# Antibody Fv variants against DinB

The target was the damage-inducible protein DinB from Flavobacteriaceae.

Target sequence (residues written without a prefix): METTDFFKDAFEYTYHFNQKLIQLFENEKEAIPEKSIQLLNHLINAQQIWNERILGEKPSIAVWEIRSLQTLKHSNQHNYNQSLSILKTIDLSRKIEYKNSTGSSFSNSVQEILFHIINHATYHRAQIATDLKTNGINPINTDYIFYKRK

Starting Fv (heavy chain H: and light chain L:, each numbered sequentially): VH: EVQLVESGGGLVQPGGSLRLSCAASGFTLSHDAMNWVRQAPGKGLEWVGEINNDFDGGTTHYAESVKGRFTISRDDSKNSLYLQMNSLKTEDTAVYYCARELIEKYADGKYGYGMDPWGQGTTVTVSS VL: DIVMTQTPLSLSVTPGQPASISCKSSQSLVEKDGTNDLNWVLQKPGQSPQRLIYENTVLASGVPDRFSGSGSGTDFTLKISRVEAEDVGVYYCMQIYNLTTFGQGTKLEIK

Predicted starting complex, target first:
Amino acid sequence: METTDFFKDAFEYTYHFNQKLIQLFENEKEAIPEKSIQLLNHLINAQQIWNERILGEKPSIAVWEIRSLQTLKHSNQHNYNQSLSILKTIDLSRKIEYKNSTGSSFSNSVQEILFHIINHATYHRAQIATDLKTNGINPINTDYIFYKRK
Amino acid sequence: EVQLVESGGGLVQPGGSLRLSCAASGFTLSHDAMNWVRQAPGKGLEWVGEINNDFDGGTTHYAESVKGRFTISRDDSKNSLYLQMNSLKTEDTAVYYCARELIEKYADGKYGYGMDPWGQGTTVTVSS
Amino acid sequence: DIVMTQTPLSLSVTPGQPASISCKSSQSLVEKDGTNDLNWVLQKPGQSPQRLIYENTVLASGVPDRFSGSGSGTDFTLKISRVEAEDVGVYYCMQIYNLTTFGQGTKLEIK
């Protein structure tokens, strides 16, 4: 399996479960705990910022900003398309230099950043599942291996 | 309402240590970069250091004048920022402010950065 | 370290008259997108500092439109079109391009 094909599959997985969580939040409405709302916004905002950093753009969102579920649905789709475009057009070994607002500098390869997006989203989806269960809402099983089974 | 309240200032001898606290309310402190800024009597503002937000790994940076002597940390369970000051010198005498990095949208897709709010400050006096 | 140099260091103005404060940086503060990483901060007598202008030209919330910022790169100017009594204090330029540094401050007083 080529590295590009692996990343494509992983971004499809990420998109799929992010959209399923958005739908769950739409159905459960005010029953969704505040922490879960914050974490869903955070993981979607984070992918947007990381894509923008790869592209050399200034972040267009604050990472903890709370946006409507409708906005998150559109942003999740945009993020997916943008991550696939990066995967197709930018060398995975290329080093990206980026700064936060205070001028602190960092450097990572495109491959490291793309994997971080996937891993970070999975980490926070697990936190959401725990928070939902603690508050009496049945969480969605987001395990990658079960997603791949039929 | 977003607020920052510093505490822990006082009189200390040269070579001594002191820990300042900055209690945050109205926002989750770890979500934003935080700064310490000081002002010596009759002088201007001097940046002391920063701690990055959790998204950027909570890394710290310091002014050369305090590097190796001062340590910035936070405790998420208490929503508080700290400044540990060791090997204090008389030139460390100042009012110490904590300040939040504010990220503010000013146009479609455009964000600006600054320090807002600032705390009320806590006074450190280093004297024999 | 980026050095920020303000002039003048002290300014005495008759009420209703304009005021202008210069801030120069030791290196360019322009980002790739053309924005300038410069803020202006005001400290009124006996008060904590407060944000006045960010991104060189954008007024913080609640700041009256008689304040304006201009310039680019290494040369920046804060202007007050008509000084009022509540404008008394010390004005600092602040760069955030590489960490943070302040200018020396400009003390504004009323004649």
């Amino acid at each position: 399996m080529e590295t590009t094909d692996f990343f494509k599959d992983a971004f499809e997985y990420t998109y799929h479960f992010n959209q399923k969580l958005i739908q769950l939040f739409e159905n459960e409405k005010e029953a969704i705990p505040e922490k879960s709302i914050q974490l869903l916004n955070h993981l979607i905002n984070a992918q947007q910022i990381w894509n923008e950093r790869i592209l050399g753009e200034k972040p267009s969102i604050a990472v903890w900003e709370i946006r409507s579920l409708q906005t998150l649905k559109h942003s999740n789709q945009h993020n997916y398309n943008q991550s696939l475009s990066i995967l197709k057009t930018i060398d995975l070994s290329r080093k990206i230099e980026y700064k936060n607002s205070t001028g602190s500098s960092f450097s990572n390869s495109v491959q490291e950043i793309l994997f971080h997006i996937i891993n970070h989203a999975t980490y926070h989806r697990a936190q959401i599942a725990t928070d939902l269960k603690t508050n009496g809402i049945n969480p969605i099983n987001t395990d990658y291996i079960f997603y791949k089974r039929k | 309402e977003v607020q920052l309240v510093e505490s822990g200032g006082g009189l200390v001898q040269p070579g001594g240590s002191l820990r300042l606290s900055c209690a945050a309310s109205g926002f989750t402190l770890s979500h934003d970069a935080m700064n310490w800024v000081r002002q010596a009597p009759g002088k201007g503002l001097e940046w002391v250091g920063e701690i990055n937000n959790d998204f950027d790994g909570g890394t710290t940076h310091y002014a050369e004048s305090v590097k190796g002597r001062f340590t910035i940390s936070r405790d998420d369970s208490k929503n508080s920022l700290y400044l540990q000051m060791n090997s204090l010198k008389t030139e460390d005498t100042a009012v110490y402010y904590c300040a939040r990095e504010l990220i503010e949208k000013y146009a479609d897709g455009k964000y600006g950065y600054g320090m807002d709010p600032w705390g009320q400050g806590t006074t450190v006096t280093v004297s024999s | 370290d980026i050095v920020m140099t303000q002039t003048p260091l002290s300014l005495s103005v008759t009420p209703g008259q304009p005021a202008s404060i210069s801030c120069k940086s030791s290196q360019s503060l322009v980002e790739k997108d053309g924005t300038n990483d410069l803020n202006w901060v005001l400290q009124k007598p006996g008060q904590s500092p407060q944000r006045l202008i960010y991104e060189n030209t954008v007024l913080a919330s609640g700041v009256p439109d008689r304040f304006s910022g201009s310039g680019s790169g290494t040369d920046f100017t804060l202007k007050i079109s008509r000084v009022e009594a509540e404008d008394v204090g010390v004005y600092y330029c602040m760069q955030i391009y590489n960490l943070t540094t302040f200018g020396q401050g400009t003390k504004l007083e009323i004649k």

All structures and binding outcomes here were predicted by computation, and none was measured in an assay.

## Round 1

The combination of H:H31F, H:N52E and L:I96L ranked far lower than the starting design, the first parent. In that parent, H:His31 lay against Trp64, H:Asn52 hydrogen-bonded to Asn100, and L:Ile96 grazed Thr102 and Gly103. The variant could not be placed reliably on the target, so the loss could not be traced to any one mutation.

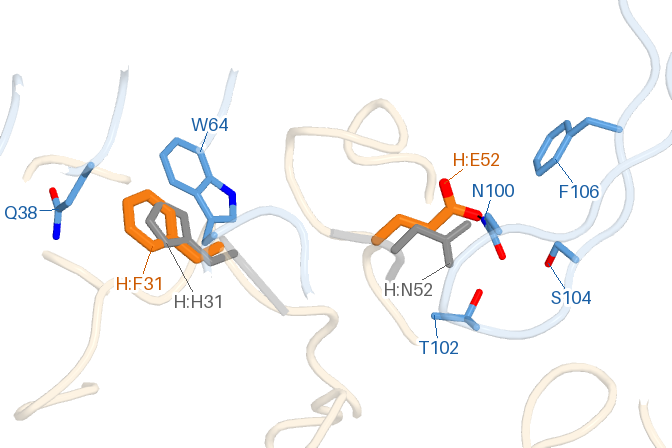
H:N52E and H:H31F are shown near Trp64, Asn100 and Thr102, with old side chains gray, new ones orange and target residues blue. Each close-up shows one of several predicted models, with close polar atoms joined by dashes; the text counts only contacts that most of the models share.

## Round 2

With H:E101R in CDR-H3, predicted affinity was far higher, and the variant became the parent. The glutamate had touched and hydrogen-bonded to Ser101, whereas the arginine bonded to the Ser101 backbone and rested against Thr102. H:Asn52, H:Asn53 and H:Asp56 also gained hydrogen bonds to Ser101, although H:Asn52 released Asn100 and H:Tyr113 lost its packing. A long hydrogen-bond donor probably suited this target loop better than an acid did.

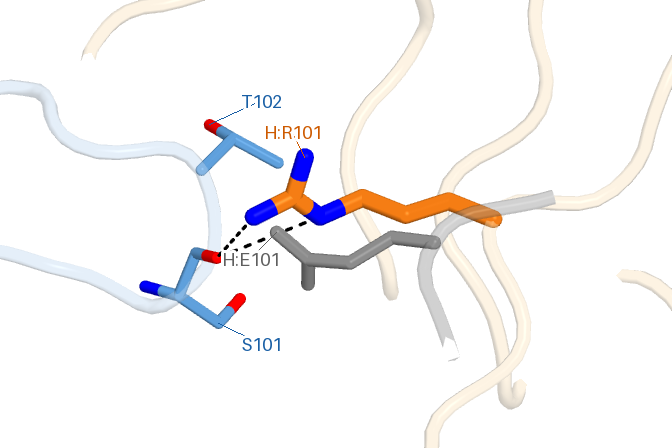
H:E101R is shown beside Ser101 and Thr102.

## Round 3

Together, H:F55W, H:D56E and H:R101H were inferior by the score. The tryptophan kept the phenylalanine's contacts with His42, Ala46, Ile49, Trp50 and Val63, and added Arg53 and His120. H:Glu56 retained the salt bridge to Arg53 but lost the aspartate's bonds to Ser101, while H:His101 made the same contacts as the arginine. H:Asn52 and H:Asn53 also let go of Ser101, so the thinner network there may have outweighed the extra packing.

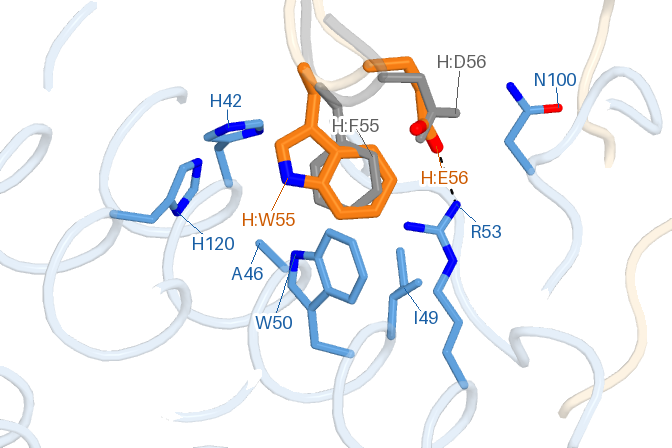
H:F55W and H:D56E appear among His42, Trp50, Arg53, Asn100 and His120.

## Round 4

The calculation strongly disfavored a variant carrying H:D54M, H:I103L and L:K32E. In the parent, H:Asp54 packed against Trp64 and hydrogen-bonded to it, H:Ile103 touched Ala62, and L:Lys32 bonded to the Gly56 backbone. No dependable model of the new complex emerged, and the effects of the three mutations could not be separated.

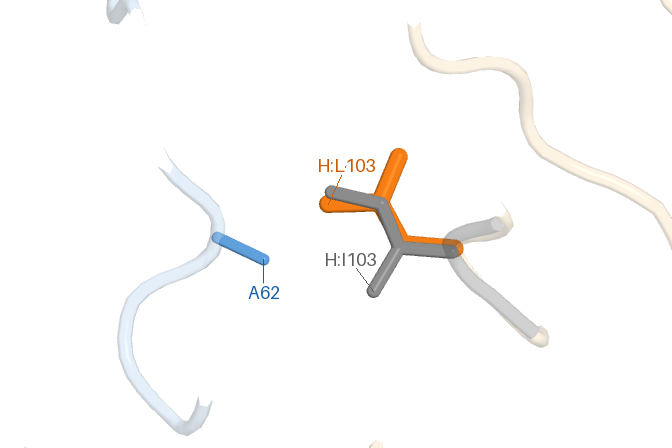
H:I103L is drawn next to Ala62.

## Round 5

H:H31L, H:N53Q and H:I103V gave what was expected to be a much weaker binder. The original residues had contacted Trp64, Ser101 and Ala62, respectively. Three parts of the interface thus changed at once, and with the variant's position uncertain, the contacts did not reveal which mattered.

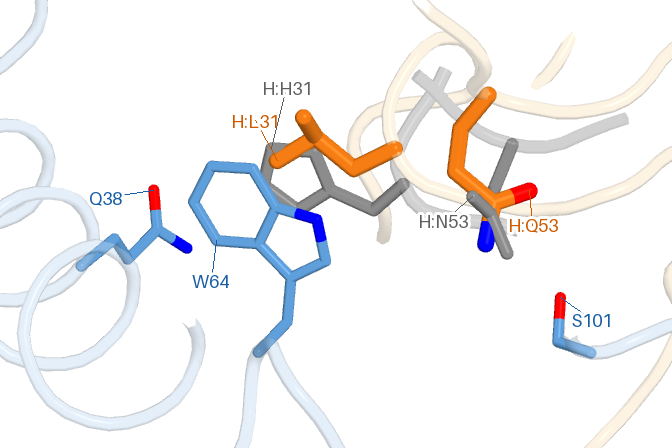
H:H31L and H:N53Q are overlaid on the parent's pose, with Gln38, Trp64 and Ser101.

## Round 6

On its own, H:H31V ranked far lower than the parent. This CDR-H1 histidine had lain against Trp64, and replacing it was enough to leave the binding mode unresolved. A short, branched valine probably could not reproduce the contact of a flat, polar ring with the indole.

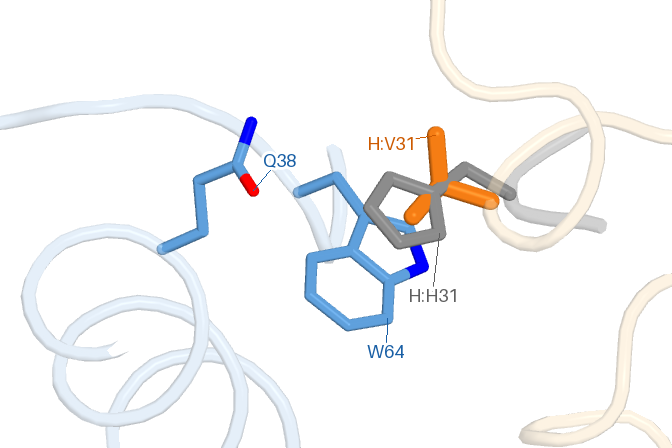
H:H31V is overlaid on the parent's pose beside Gln38 and Trp64.

## Round 7

Predicted affinity was far lower with H:D54Y in CDR-H2. The aspartate had offered Trp64 both packing and a hydrogen bond, while the tyrosine variant had no trustworthy placement. This suggested that the site needed a compact acceptor for the indole NH more than another aromatic ring.

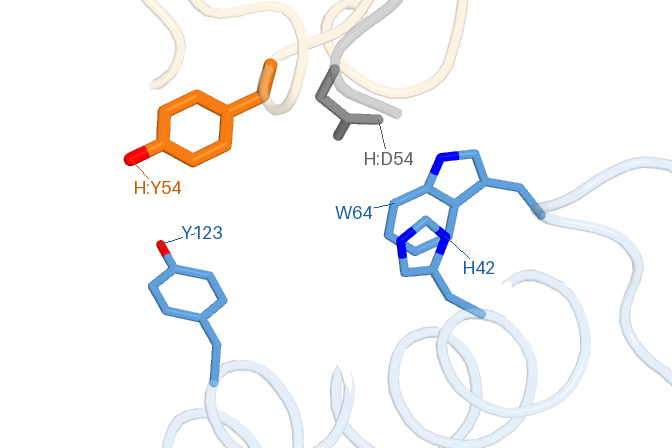
H:D54Y is superimposed on the parent's pose, with His42, Trp64 and Tyr123.

## Round 8

L:N98H in CDR-L3 was disfavored by the calculation. The asparagine had only brushed Thr102, Gly103 and Ser104. The histidine formed a hydrogen bond to the Gly103 backbone, and L:Glu55 gained a salt bridge to Lys58. These added contacts did not explain the decline.

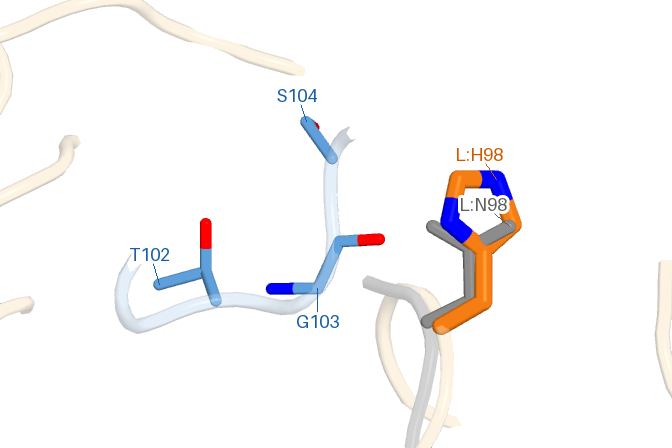
L:N98H is shown with Thr102, Gly103 and Ser104.

## Round 9

The set H:N52S, H:I103L and L:V30L was superior by the score and was carried forward. H:Ser52 gave up the asparagine's hydrogen bonds to Ser101 and Thr102, H:Leu103 reached Pro59 as well as Ala62, and neither L:Val30 nor L:Leu30 held a lasting target contact.

Nearby, H:Ala33 and the H:Asn53 backbone gained contacts with Ser101, and H:Glu50 bonded to Ser104, while L:Asp33 lost Lys58 and L:Leu99 lost its backbone bond to Thr102. The smaller serine may have let its neighbors settle against the loop, or the leucine's wider packing may have helped, but neither was tested alone.

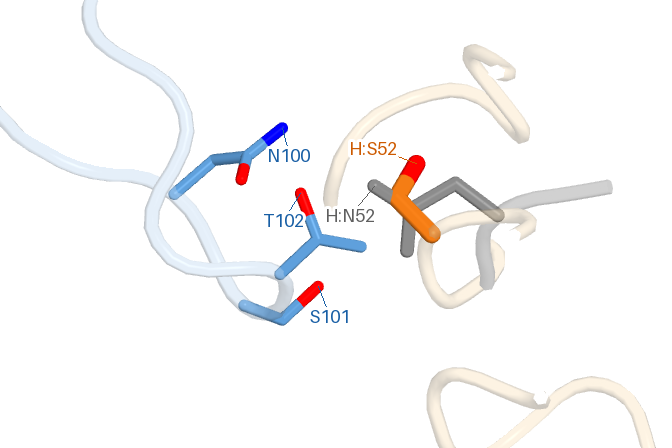
H:N52S appears alongside Asn100, Ser101 and Thr102.

## Round 10

H:L103D was expected to make a much weaker binder. The leucine had covered Pro59 and Ala62, and with aspartate the complex could not be modelled with confidence. A charge beside these nonpolar side chains would probably have shed water without finding a partner in return.

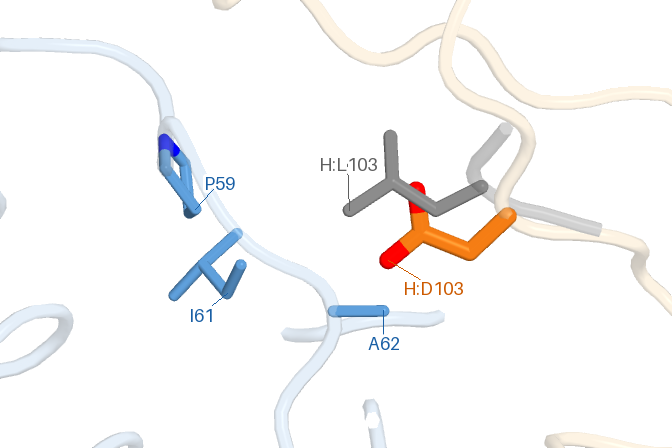
H:L103D is drawn with Pro59, Ile61 and Ala62.

## Round 11

L:T35S in CDR-L1 left predicted affinity essentially unchanged, and the parent was kept. Threonine and serine both hydrogen-bonded to Lys58, which suggested that the threonine's methyl group contributed little.

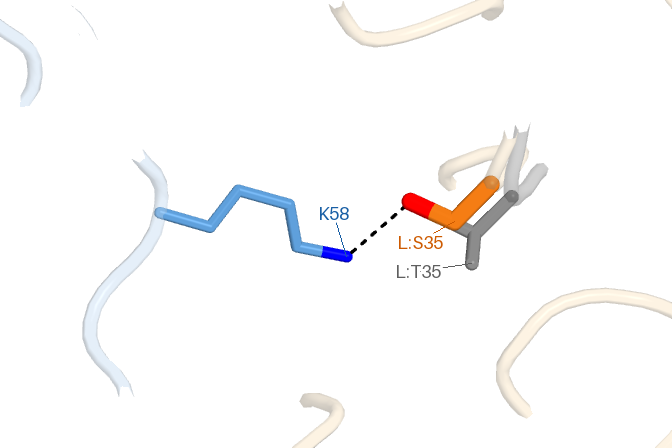
L:T35S is shown beside Lys58.

## Round 12

The H:R101K variant ranked lower than the parent. Lysine kept the hydrogen bonds to the backbone of Ser101 and Thr102 but no longer packed against Thr102. H:Glu50 lost its bonds to Thr102 and Ser104, and H:Asn53 lost one to Ser101. Positive charge alone was apparently insufficient, and arginine's broad guanidinium group may have helped organize the surrounding network.

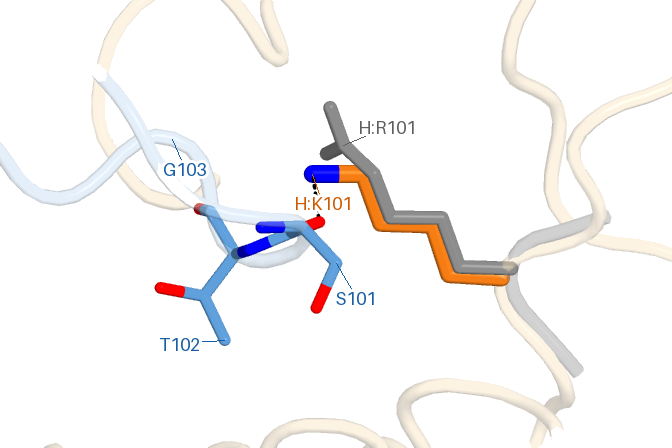
H:R101K appears with Ser101, Thr102 and Gly103.

## Round 13

The calculation favored H:L103Y, which became the new parent. Tyrosine preserved the leucine's packing against Pro59 and Ala62 and added a hydrogen bond to the Pro59 backbone. L:Asp33 regained its salt bridge to Lys58, although H:Thr59 lost a bond to Asn100 and L:Glu31 stopped packing against Lys58. The gain plausibly came from pairing a ring that covered the nonpolar patch with a hydroxyl that reached the main chain.

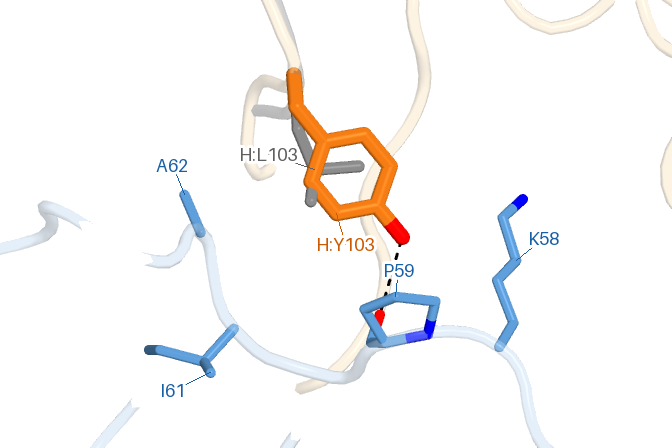
H:L103Y is shown among Lys58, Pro59, Ile61 and Ala62.

## Round 14

Combining H:H31F, H:S52T and H:R101E produced a design inferior by the score. H:Phe31 kept the contact with Trp64 and added Gln38, and H:Thr52, like the serine, only skimmed the target. H:Glu101 lost the arginine's hold on Ser101 and Thr102, and H:Glu50 and H:Asn53 lost hydrogen bonds to the same loop. The return to glutamate was a likely contributor given round 2, though it was not isolated here.

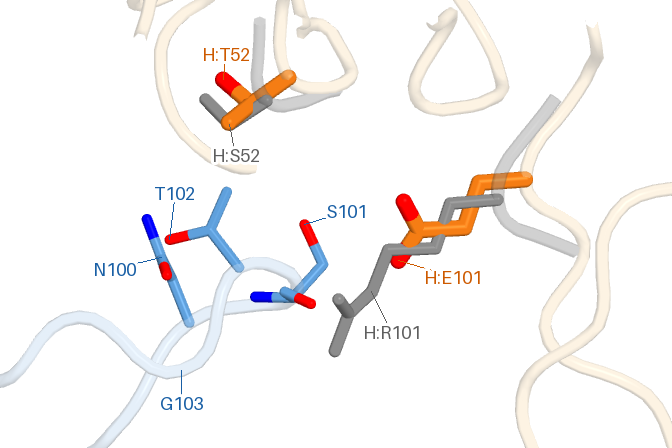
H:R101E and H:S52T are drawn with Asn100, Ser101, Thr102 and Gly103.

## Round 15

With H:D54L, predicted affinity was far lower. The aspartate's packing and hydrogen bond with Trp64 both disappeared, and the leucine found no persistent contact. Since the two side chains are similar in shape, the loss pointed to the carboxylate as the important feature.

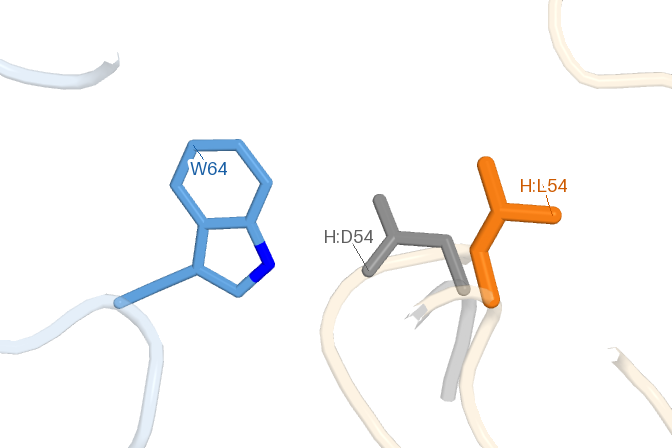
H:D54L is shown next to Trp64.

## The best design and what the predictions favored

The round 13 design was the best overall. It carried H:N52S, H:E101R, H:I103Y and L:V30L relative to the start, ranked far higher than that design, and had a confidently predicted interface.

Final sequence: VH: EVQLVESGGGLVQPGGSLRLSCAASGFTLSHDAMNWVRQAPGKGLEWVGEISNDFDGGTTHYAESVKGRFTISRDDSKNSLYLQMNSLKTEDTAVYYCARRLYEKYADGKYGYGMDPWGQGTTVTVSS VL: DIVMTQTPLSLSVTPGQPASISCKSSQSLLEKDGTNDLNWVLQKPGQSPQRLIYENTVLASGVPDRFSGSGSGTDFTLKISRVEAEDVGVYYCMQIYNLTTFGQGTKLEIK

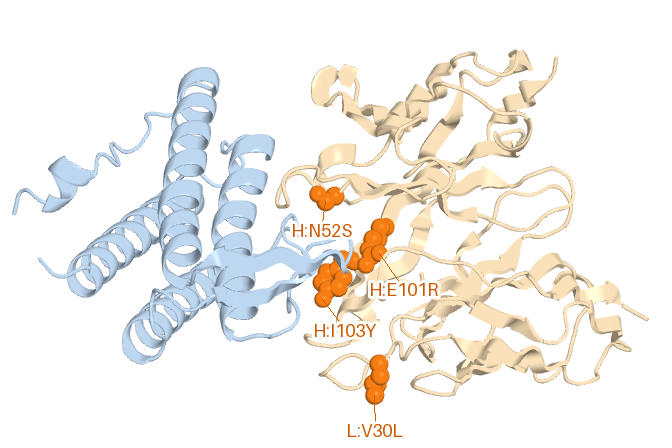
The whole final complex is shown with the target pale blue, the binder pale orange and the side chains that differ from the start as orange spheres.

At the target's Ser101 and Thr102, the predictions favored a hydrogen-bond network made by H:Arg101, H:Glu50, H:Asn53, H:Asp56 and H:Tyr113. Arginine at H:101 outranked both lysine and glutamate. Against Pro59 and Ala62, H:103 did best with nonpolar bulk plus a hydrogen-bond donor, as tyrosine provided. Trp64 was best served by the ring of H:His31 and the small acceptor H:Asp54.

H:Phe55 sat against the largely hydrophobic patch around Ile49 and Trp50. Acidic residues met the target's positive charges, with H:Asp56 at Arg53, L:Glu31 at Lys99, and L:Asp33 and L:Glu55 at Lys58. None of these binder positions was varied alone, so their importance rested on the modelled contacts.

By the calculation, the clearest things to avoid were hydrophobic or aromatic replacements for H:Asp54, valine at H:31, and an acid at H:101 or H:103. Extra contacts did not by themselves ensure higher predicted affinity, particularly when hydrogen bonds to Ser101 were lost alongside them.